Engineer: The target is an HTH cro/C1-type domain-containing protein from Bacillales.

Target sequence: MGKIKSNLHILMGEKKIRSINQLSKDTGISRPTLTRIYNDQSDRIEFETIYKLCNFFECSIGELFTIVEDDQE

Starting minibinder: MSLEEAFERLLNASEETFDRALMELAEAASEESDSERYKLALFIIVAANQAYENKNISSPEERLKRAVRVARRYYREYKREMRRAS

Co-folded model of the target and the binder:
């Protein structure tokens, strides 16, 4: 089974958002929460956080996260 | 709705209902107290949606088919794991 990694850096680039601080201001999500997602350090992400990010970036959850395989293919 | 009911809706989704079924599954997952059930649900949501949004495949119908196939595969493994635990 693969691992989930965030695409937050890609989405931020597409919207030209240069910092976690700016994203936090734009979304209302705390900087620590965004930093954990950005660095793939979250154990659990609340649905509200996922919902806010998907709405903000106008994307789906599958665009917000990606699957990265651990194993040789 | 229950996590299992949300999965069934996703597996039976159409092109028109797929996005809603995914969001309903995400909402059901967020209500799970069991960390392992939550992680599995999130993984399946991401994997299915990633398959659905594969820009190398122009046909929405084919993307849906792949997404459902991915979701069904992992859901079967989930159910098998649940049965061993009981």

Every structure and binding outcome here comes from prediction rather than measurement.

The first trial changes the binder's third helix with Asn49Ser. What happens?

Analyst: The starting design has no reliable placement on the target, so Asn49 has no contacts to describe. With serine, predicted affinity increases greatly, and this becomes the template for further changes. Ser49 rests against target Ile61 and hydrogen bonds to the backbone of target Gly62. A small hydroxyl side chain probably fits where the longer amide cannot.

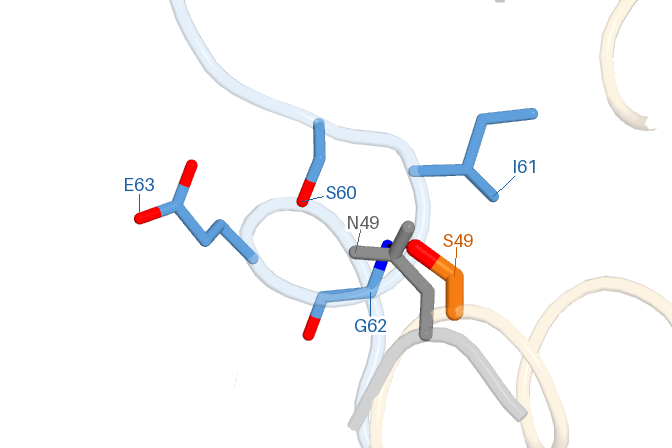
Asn49Ser is shown with the old side chain in gray, the new one in orange, and target Ser60, Ile61, Gly62 and Glu63 in blue. These views use one predicted model apiece and draw its polar contacts as dashes; only those that persist from model to model count as bonds in the text.

Engineer: Binder Ala29, in helix 2, grazes target Arg44, and Ala47, in helix 3, grazes target Ile67. What about Ala29Val + Ala47Leu?

Analyst: Predicted affinity is essentially unchanged, and the template stays. Leu47 packs against target Ile67, and binder Ser49 and Gln50 gain hydrogen bonds, but these additions bring no evident benefit.

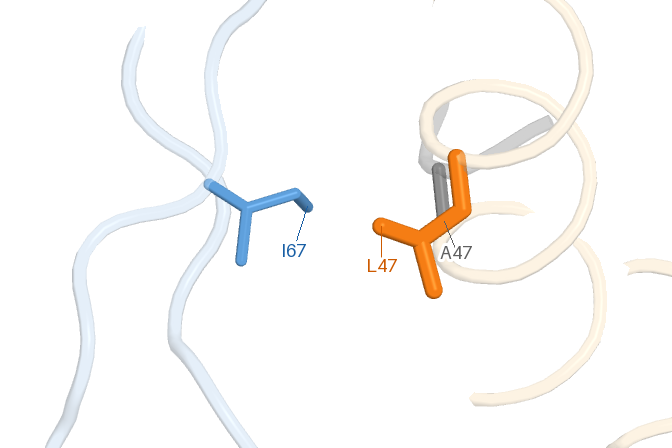
Ala47Leu is shown beside target Ile67.

Engineer: Next is Met23Phe + Asp34Gln + Phe43Glu. Met23, in helix 2, lies against target Phe47, Tyr51 and Ile61. Loop residue Asp34 brushes target Arg44, and Phe43, in helix 3, covers target Met1, Gly2, Ile4 and Ile67.

Analyst: It is about as good a predicted binder as the template, which is retained. Phe23 adds target Cys54, while Glu43 keeps only target Ile4. The effects may cancel, or both positions may be tolerant.

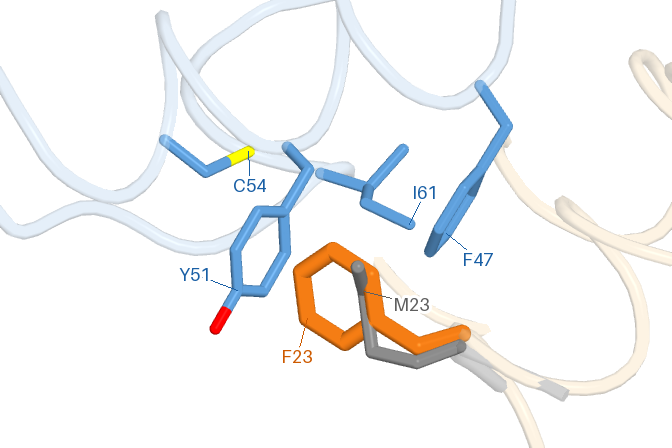
Met23Phe is shown with target Phe47, Tyr51, Cys54 and Ile61.

Engineer: How does Leu40Arg + Ala47Arg + Glu53Val fare? All are in helix 3. Leu40 touches target Met1, Ala47 just reaches target Ile67, and Glu53 sits on target Ser60, close to target Glu63.

Analyst: It is a better predicted binder, and all three changes enter the template. Arg40 still meets target Met1, Arg47 lies against target Ile67, and Val53 skims target Ser60 and Glu63. Removing the repulsion between two glutamates plausibly helps, as may arginine's longer reach, but the trial cannot separate them.

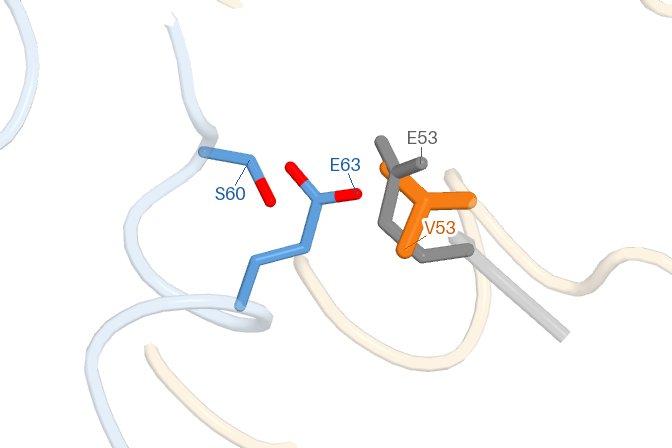
Glu53Val is shown beside target Ser60 and Glu63.

Engineer: In the same helix, binder Leu42 contacts target Ile4, and Arg47 contacts target Ile67. What does Leu42Val + Arg47Tyr do?

Analyst: Predicted affinity decreases, so neither is kept. Both contacts persist, Tyr47 hydrogen bonds to target Glu69, and binder Phe43 picks up target Ile4. The contacts do not explain the loss.

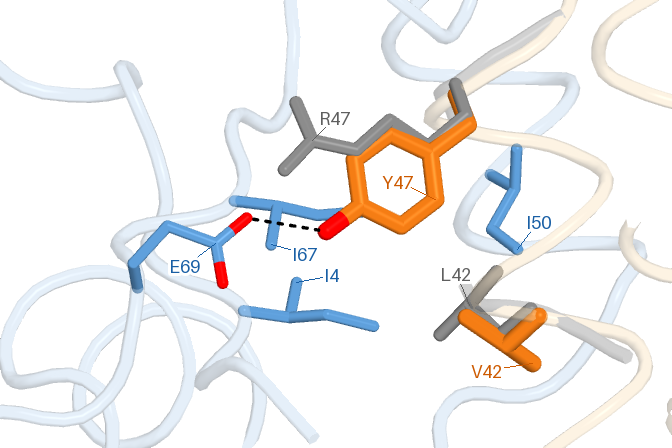
Leu42Val + Arg47Tyr is shown with target Ile4, Ile50, Ile67 and Glu69.

Engineer: And Met23Phe + Phe43Tyr? Met23 touches target Phe47, Tyr51 and Ile61, while Phe43 touches target Met1, Gly2 and Ile67.

Analyst: There is no clear predicted gain or loss, and the template stands. Phe23 again reaches target Cys54, and Tyr43 keeps the old ring's partners. The hydrophobic patch around binder position 23 seems to accept a ring without rewarding it.

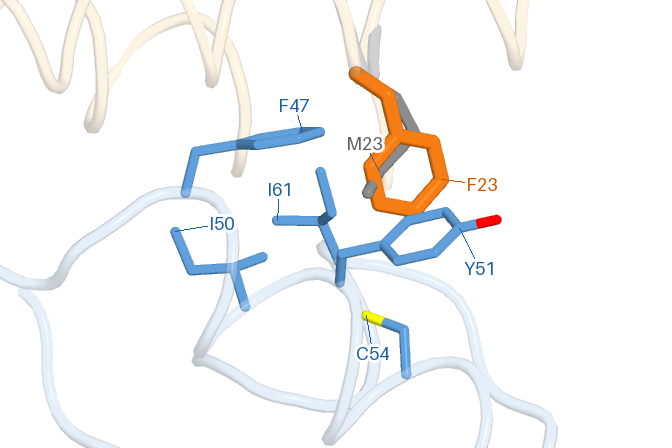
Met23Phe is shown among target Phe47, Ile50, Tyr51, Cys54 and Ile61.

Engineer: Binder Ser49 now touches target Ile61 and hydrogen bonds to target Ser60 and the Gly62 backbone. What comes of Ser49Met?

Analyst: A large predicted loss, so serine stays. The binder no longer settles into a dependable pose. Methionine lacks the hydroxyl for those bonds and is probably too long to sit so near the target's backbone.

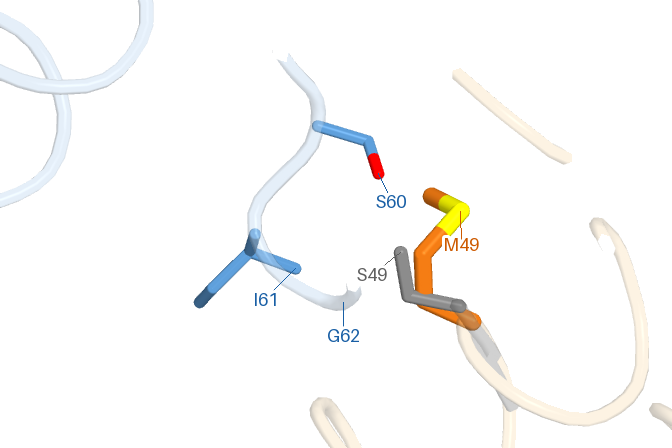
Ser49Met is shown with target Ser60, Ile61 and Gly62.

Engineer: What about Glu27Lys + Phe43Lys? Glu27, in helix 2, leans on target Phe47, and Phe43 on target Met1, Gly2 and Ile67.

Analyst: Predicted affinity increases, and both lysines join the template. Lys27 keeps target Phe47. Lys43 lies along target Ile4 and Ile67 and hydrogen bonds to the Gly2 backbone, while binder Gln50 gains a bond to the backbone of target Gly62. Lysine may suit position 43 because its carbon chain packs while its tip donates a hydrogen bond, though Lys27 could also contribute.

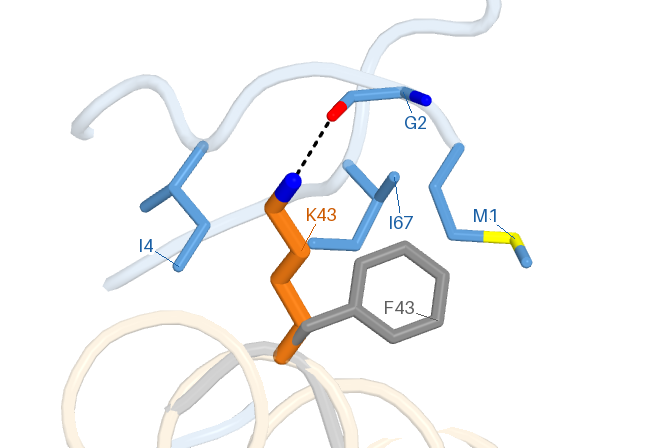
Phe43Lys is shown with target Met1, Gly2, Ile4 and Ile67.

Engineer: Then comes Leu22Met + Lys43Leu. Leu22, in helix 2, lightly touches target Ile61, and Lys43 has the contacts just described.

Analyst: This is a poorer predicted binder and is set aside. Met22 still only grazes target Ile61. Leu43 contacts target Met1, Ile4 and Ile67 but cannot make the bond to Gly2, which suggests that packing alone does not replace lysine's polar tip.

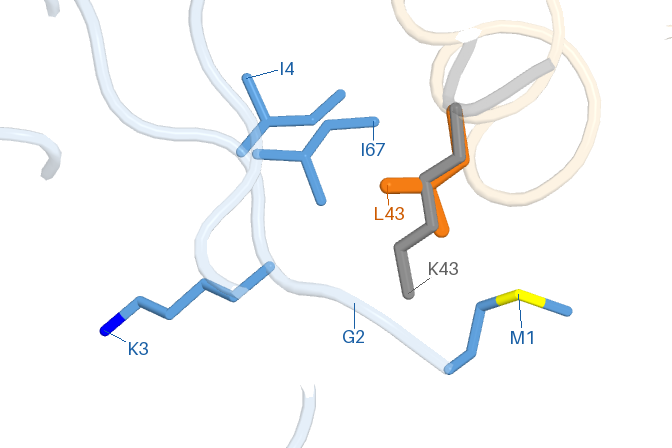
Lys43Leu is shown with target Met1, Gly2, Lys3, Ile4 and Ile67.

Engineer: What follows from Met23Tyr + Lys43Thr + Ile45Leu? Met23 meets target Phe47, Tyr51, Cys54 and Ile61, Lys43 spans target Gly2, Ile4 and Ile67, and Ile45, in helix 3, presses on target Ile61.

Analyst: Predicted affinity decreases sharply, and the template is unchanged. Tyr23 keeps the same neighbors, but Thr43 loses the backbone bond and most of its packing, and Leu45 has no lasting target contact. Binder Gln50 also loses its bond to target Gly62. A loosening of helix 3 is a likely cause, though no single change can be blamed.

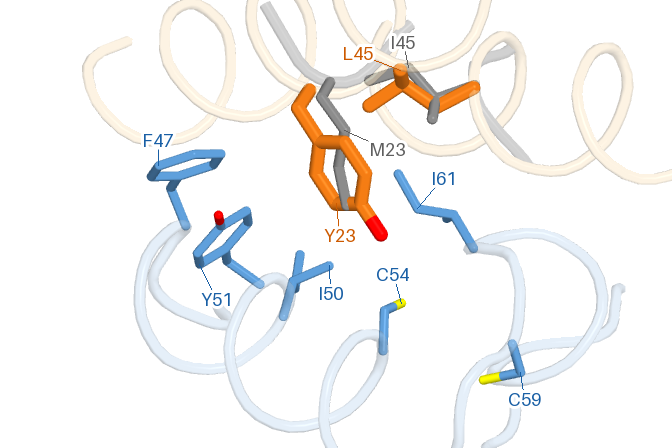
Met23Tyr + Ile45Leu is shown with target Phe47, Ile50, Tyr51, Cys54, Cys59 and Ile61.

Engineer: Binder Lys27 rests on target Phe47, and Ser49 engages target Ser60, Ile61 and Gly62. How does Lys27Val + Ser49His do?

Analyst: It is a far poorer predicted binder and is dropped. No reliable complex emerges. Given the result with methionine, crowding by histidine at position 49 is the likelier reason, although Val27 may share in it.

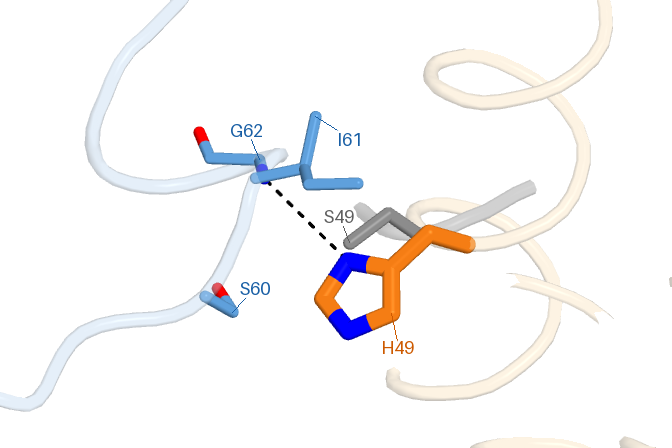
Ser49His is shown beside target Ser60, Ile61 and Gly62.

Engineer: Next is Ser35Trp + Arg47Tyr. Ser35, early in helix 3, brushes target Arg44. Arg47 lies on target Ile67 and now forms a salt bridge with target Glu69.

Analyst: The predicted loss is large, so neither carries forward. Trp35 covers target Asp43 and Arg44, and Tyr47 contacts target Met1 and Ile67, with hydrogen bonds to Glu69 and the Gly2 backbone. However, the salt bridge goes, binder Lys43 leaves target Ile67, and binder Gln50 loses its bond to target Gly62. The new contacts appear to be worth less than those lost.

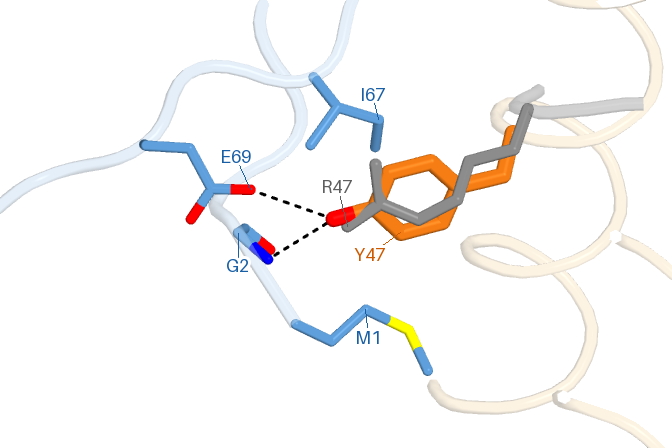
Arg47Tyr is shown with target Met1, Gly2, Ile67 and Glu69.

Engineer: What about Met23Ser + Asp34Trp + Tyr38Glu? Met23 sits in the patch around target Phe47, and Asp34 skims target Arg44. Tyr38, in helix 3, lies against that arginine and hydrogen bonds to the backbone of target Ile45.

Analyst: Predicted affinity decreases steeply, and the template holds. The variant has no trustworthy pose. Serine probably leaves the hydrophobic patch uncovered, and glutamate is a poor substitute for tyrosine's ring and hydroxyl, but the three effects are entangled.

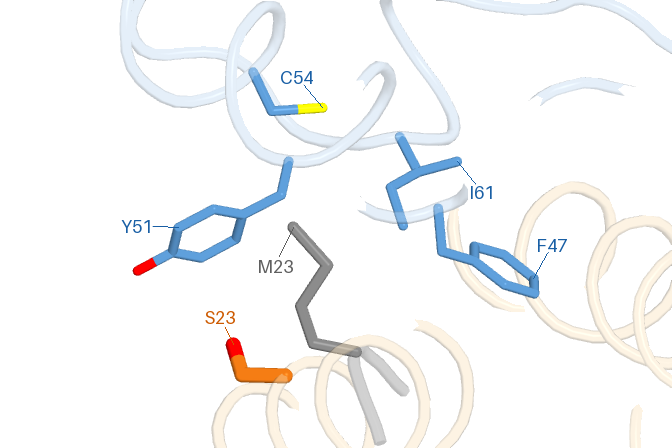
Met23Ser is shown with target Phe47, Tyr51, Cys54 and Ile61.

Engineer: Binder Leu42 still touches target Ile4. What does Leu42Asp do on its own?

Analyst: It gives a much poorer predicted binder and is discarded. The complex loses its well-defined arrangement, probably because a charged carboxylate is costly to bury beside isoleucine, whose side chain offers no polar partner.

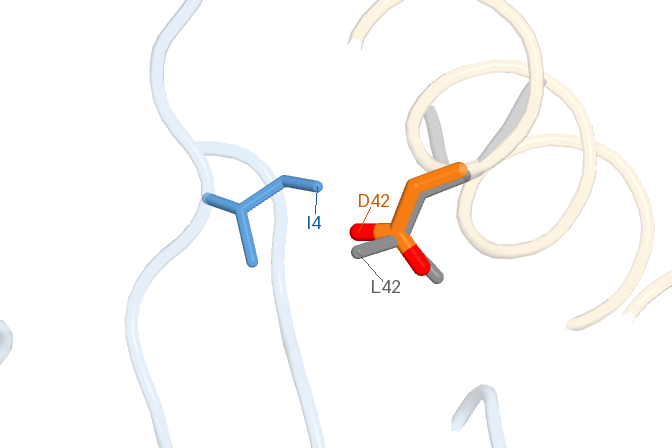
Leu42Asp is shown beside target Ile4, with the variant laid onto the template's pose.

Engineer: And Ala26Leu + Tyr38Ile? Ala26, in helix 2, sits against target Phe47, while Tyr38 holds target Arg44 and the Ile45 backbone.

Analyst: That brings a large predicted loss, leaving the template as it is. Leu26 reaches target Ile50 as well as Phe47, but Ile38 makes no consistent contact. The backbone bonds from binder Ser30 and Glu32 to target Arg44 vanish, as does the bond from binder Gln50 to target Gly62. Tyrosine may position that arginine for its other partners, or the bulkier Leu26 may push the surfaces apart.

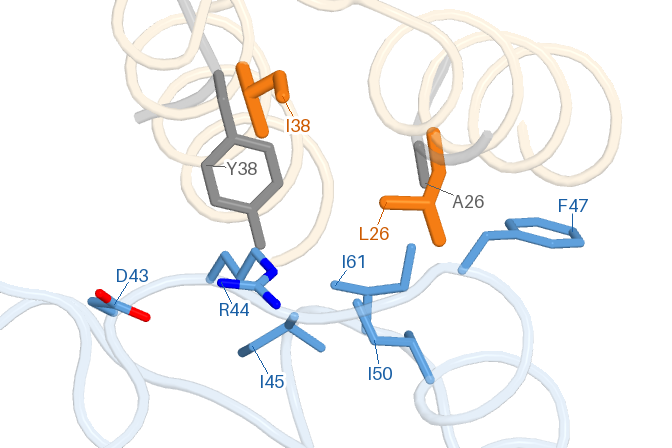
Ala26Leu + Tyr38Ile is shown with target Asp43, Arg44, Ile45, Phe47, Ile50 and Ile61.

Engineer: How about Leu42Met + Gln50Gly? Leu42 contacts target Ile4. Gln50, in helix 3, rests on target Gly62 and hydrogen bonds to target Thr66 and the backbones of Gly62 and Phe65.

Analyst: Predicted affinity increases, and the pair enters the template. Yet Met42 only grazes target Ile4 and Ile50, and Gly50 scarcely reaches target Gly62. The contacts do not account for the gain, though the glutamine's bonds are evidently dispensable in this combination.

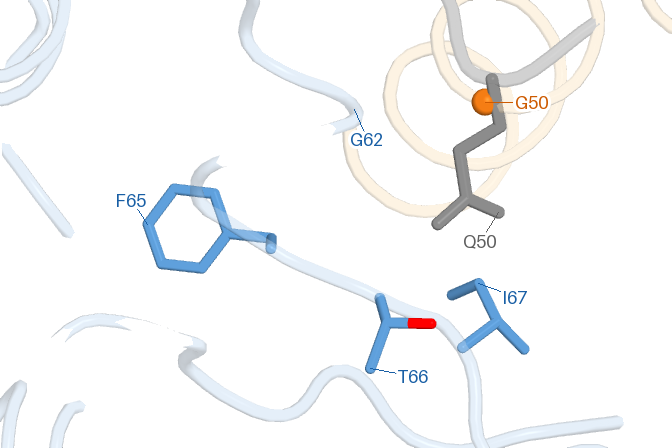
Gln50Gly is shown with target Gly62, Phe65, Thr66 and Ile67.

Engineer: Neither binder Glu15, in a loop, nor Asp19, in helix 2, has a stable target contact. What comes of Glu15Leu + Asp19Glu?

Analyst: A predicted gain, and both are adopted. Leu15 still has no regular partner, Glu19 just brushes target Ser60, and binder Arg47 loses a hydrogen bond to the backbone of target Met1. Any benefit may be indirect, since these contacts offer little explanation.

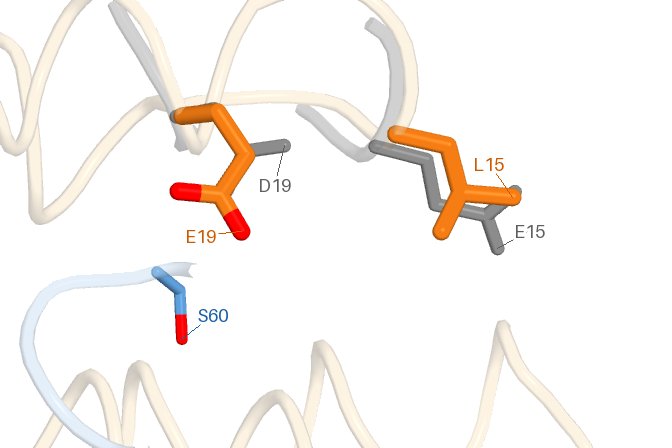
Glu15Leu + Asp19Glu is shown with target Ser60.

Engineer: What does Phe7Leu + Arg47Glu do? Phe7, in helix 1, has no persistent target contact, and Arg47 touches target Ile67 and pairs with target Glu69.

Analyst: Predicted affinity decreases greatly, so both are rejected. Glu47 keeps target Ile67 but loses the salt bridge. Binder Lys43 loses its bond to target Gly2, and both it and binder Val46 leave target Ile4, while binder Lys39 gains target Met1. Repulsion from target Glu69 is a plausible cause, though Leu7 could disturb the binder's own fold.

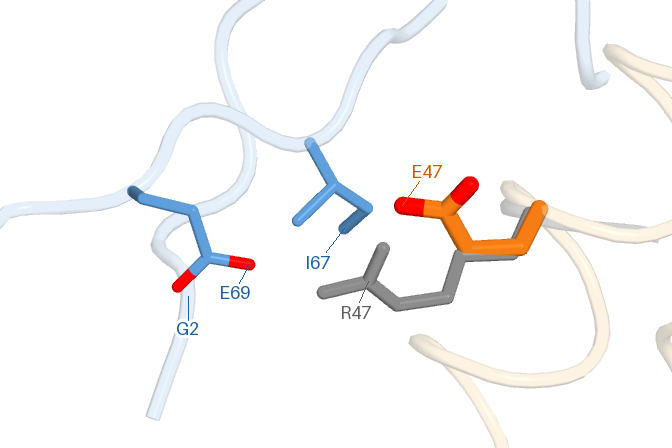
Arg47Glu is shown with target Gly2, Ile67 and Glu69.

Engineer: Which design is best overall?

Analyst: The template carrying Glu15Leu + Asp19Glu + Glu27Lys + Leu40Arg + Leu42Met + Phe43Lys + Ala47Arg + Asn49Ser + Gln50Gly + Glu53Val. It is a far better predicted binder than the start, with a confidently modelled interface.

Final sequence: MSLEEAFERLLNASLETFERALMELAKAASEESDSERYKRAMKIIVRASGAYVNKNISSPEERLKRAVRVARRYYREYKREMRRAS

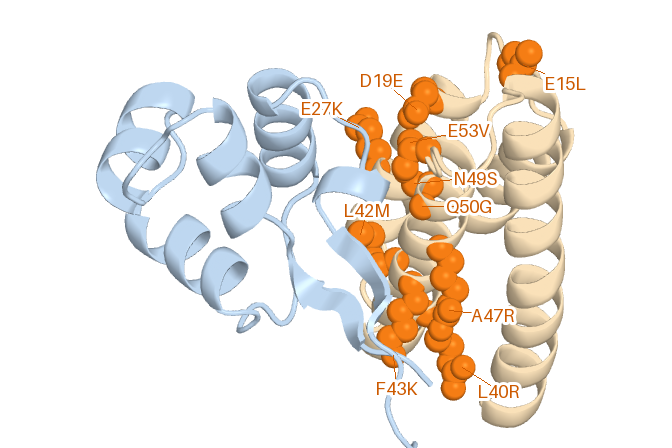
The whole final complex is shown with the target in pale blue, the binder in pale orange, and side chains that differ from the start as orange spheres.

Engineer: So what does this target want from a binder?

Analyst: The predictions most clearly favor serine at binder position 49, small enough to sit against target Ile61 while bonding to Ser60 and the Gly62 backbone. They also favor nonpolar cover for target Phe47, Tyr51 and Ile61, supplied by methionine or phenylalanine at binder position 23, together with binder Leu22, Ala26, Ile45 and the side chain of Lys27. Binder Tyr38 and the backbones of Ser30 and Glu32 hold target Arg44.

Along helix 3, the favored pattern is leucine or methionine at 42, with binder Val46 against target Ile4, Phe65, Thr66 and Ile67. Long, positively charged side chains seem to suit 43 and 47, where they pack on target Ile67 and reach the target's Gly2 backbone and Glu69, respectively. A neutral residue at 53 avoids a like charge beside target Glu63.

The predictions argue against bulk at 49 and aspartate at 42, both seen in single changes. Combined changes also caution against glutamate or tyrosine at 47, a small polar residue at 23, and replacing binder Tyr38 or Ile45. Added contacts alone are an unreliable guide to predicted affinity.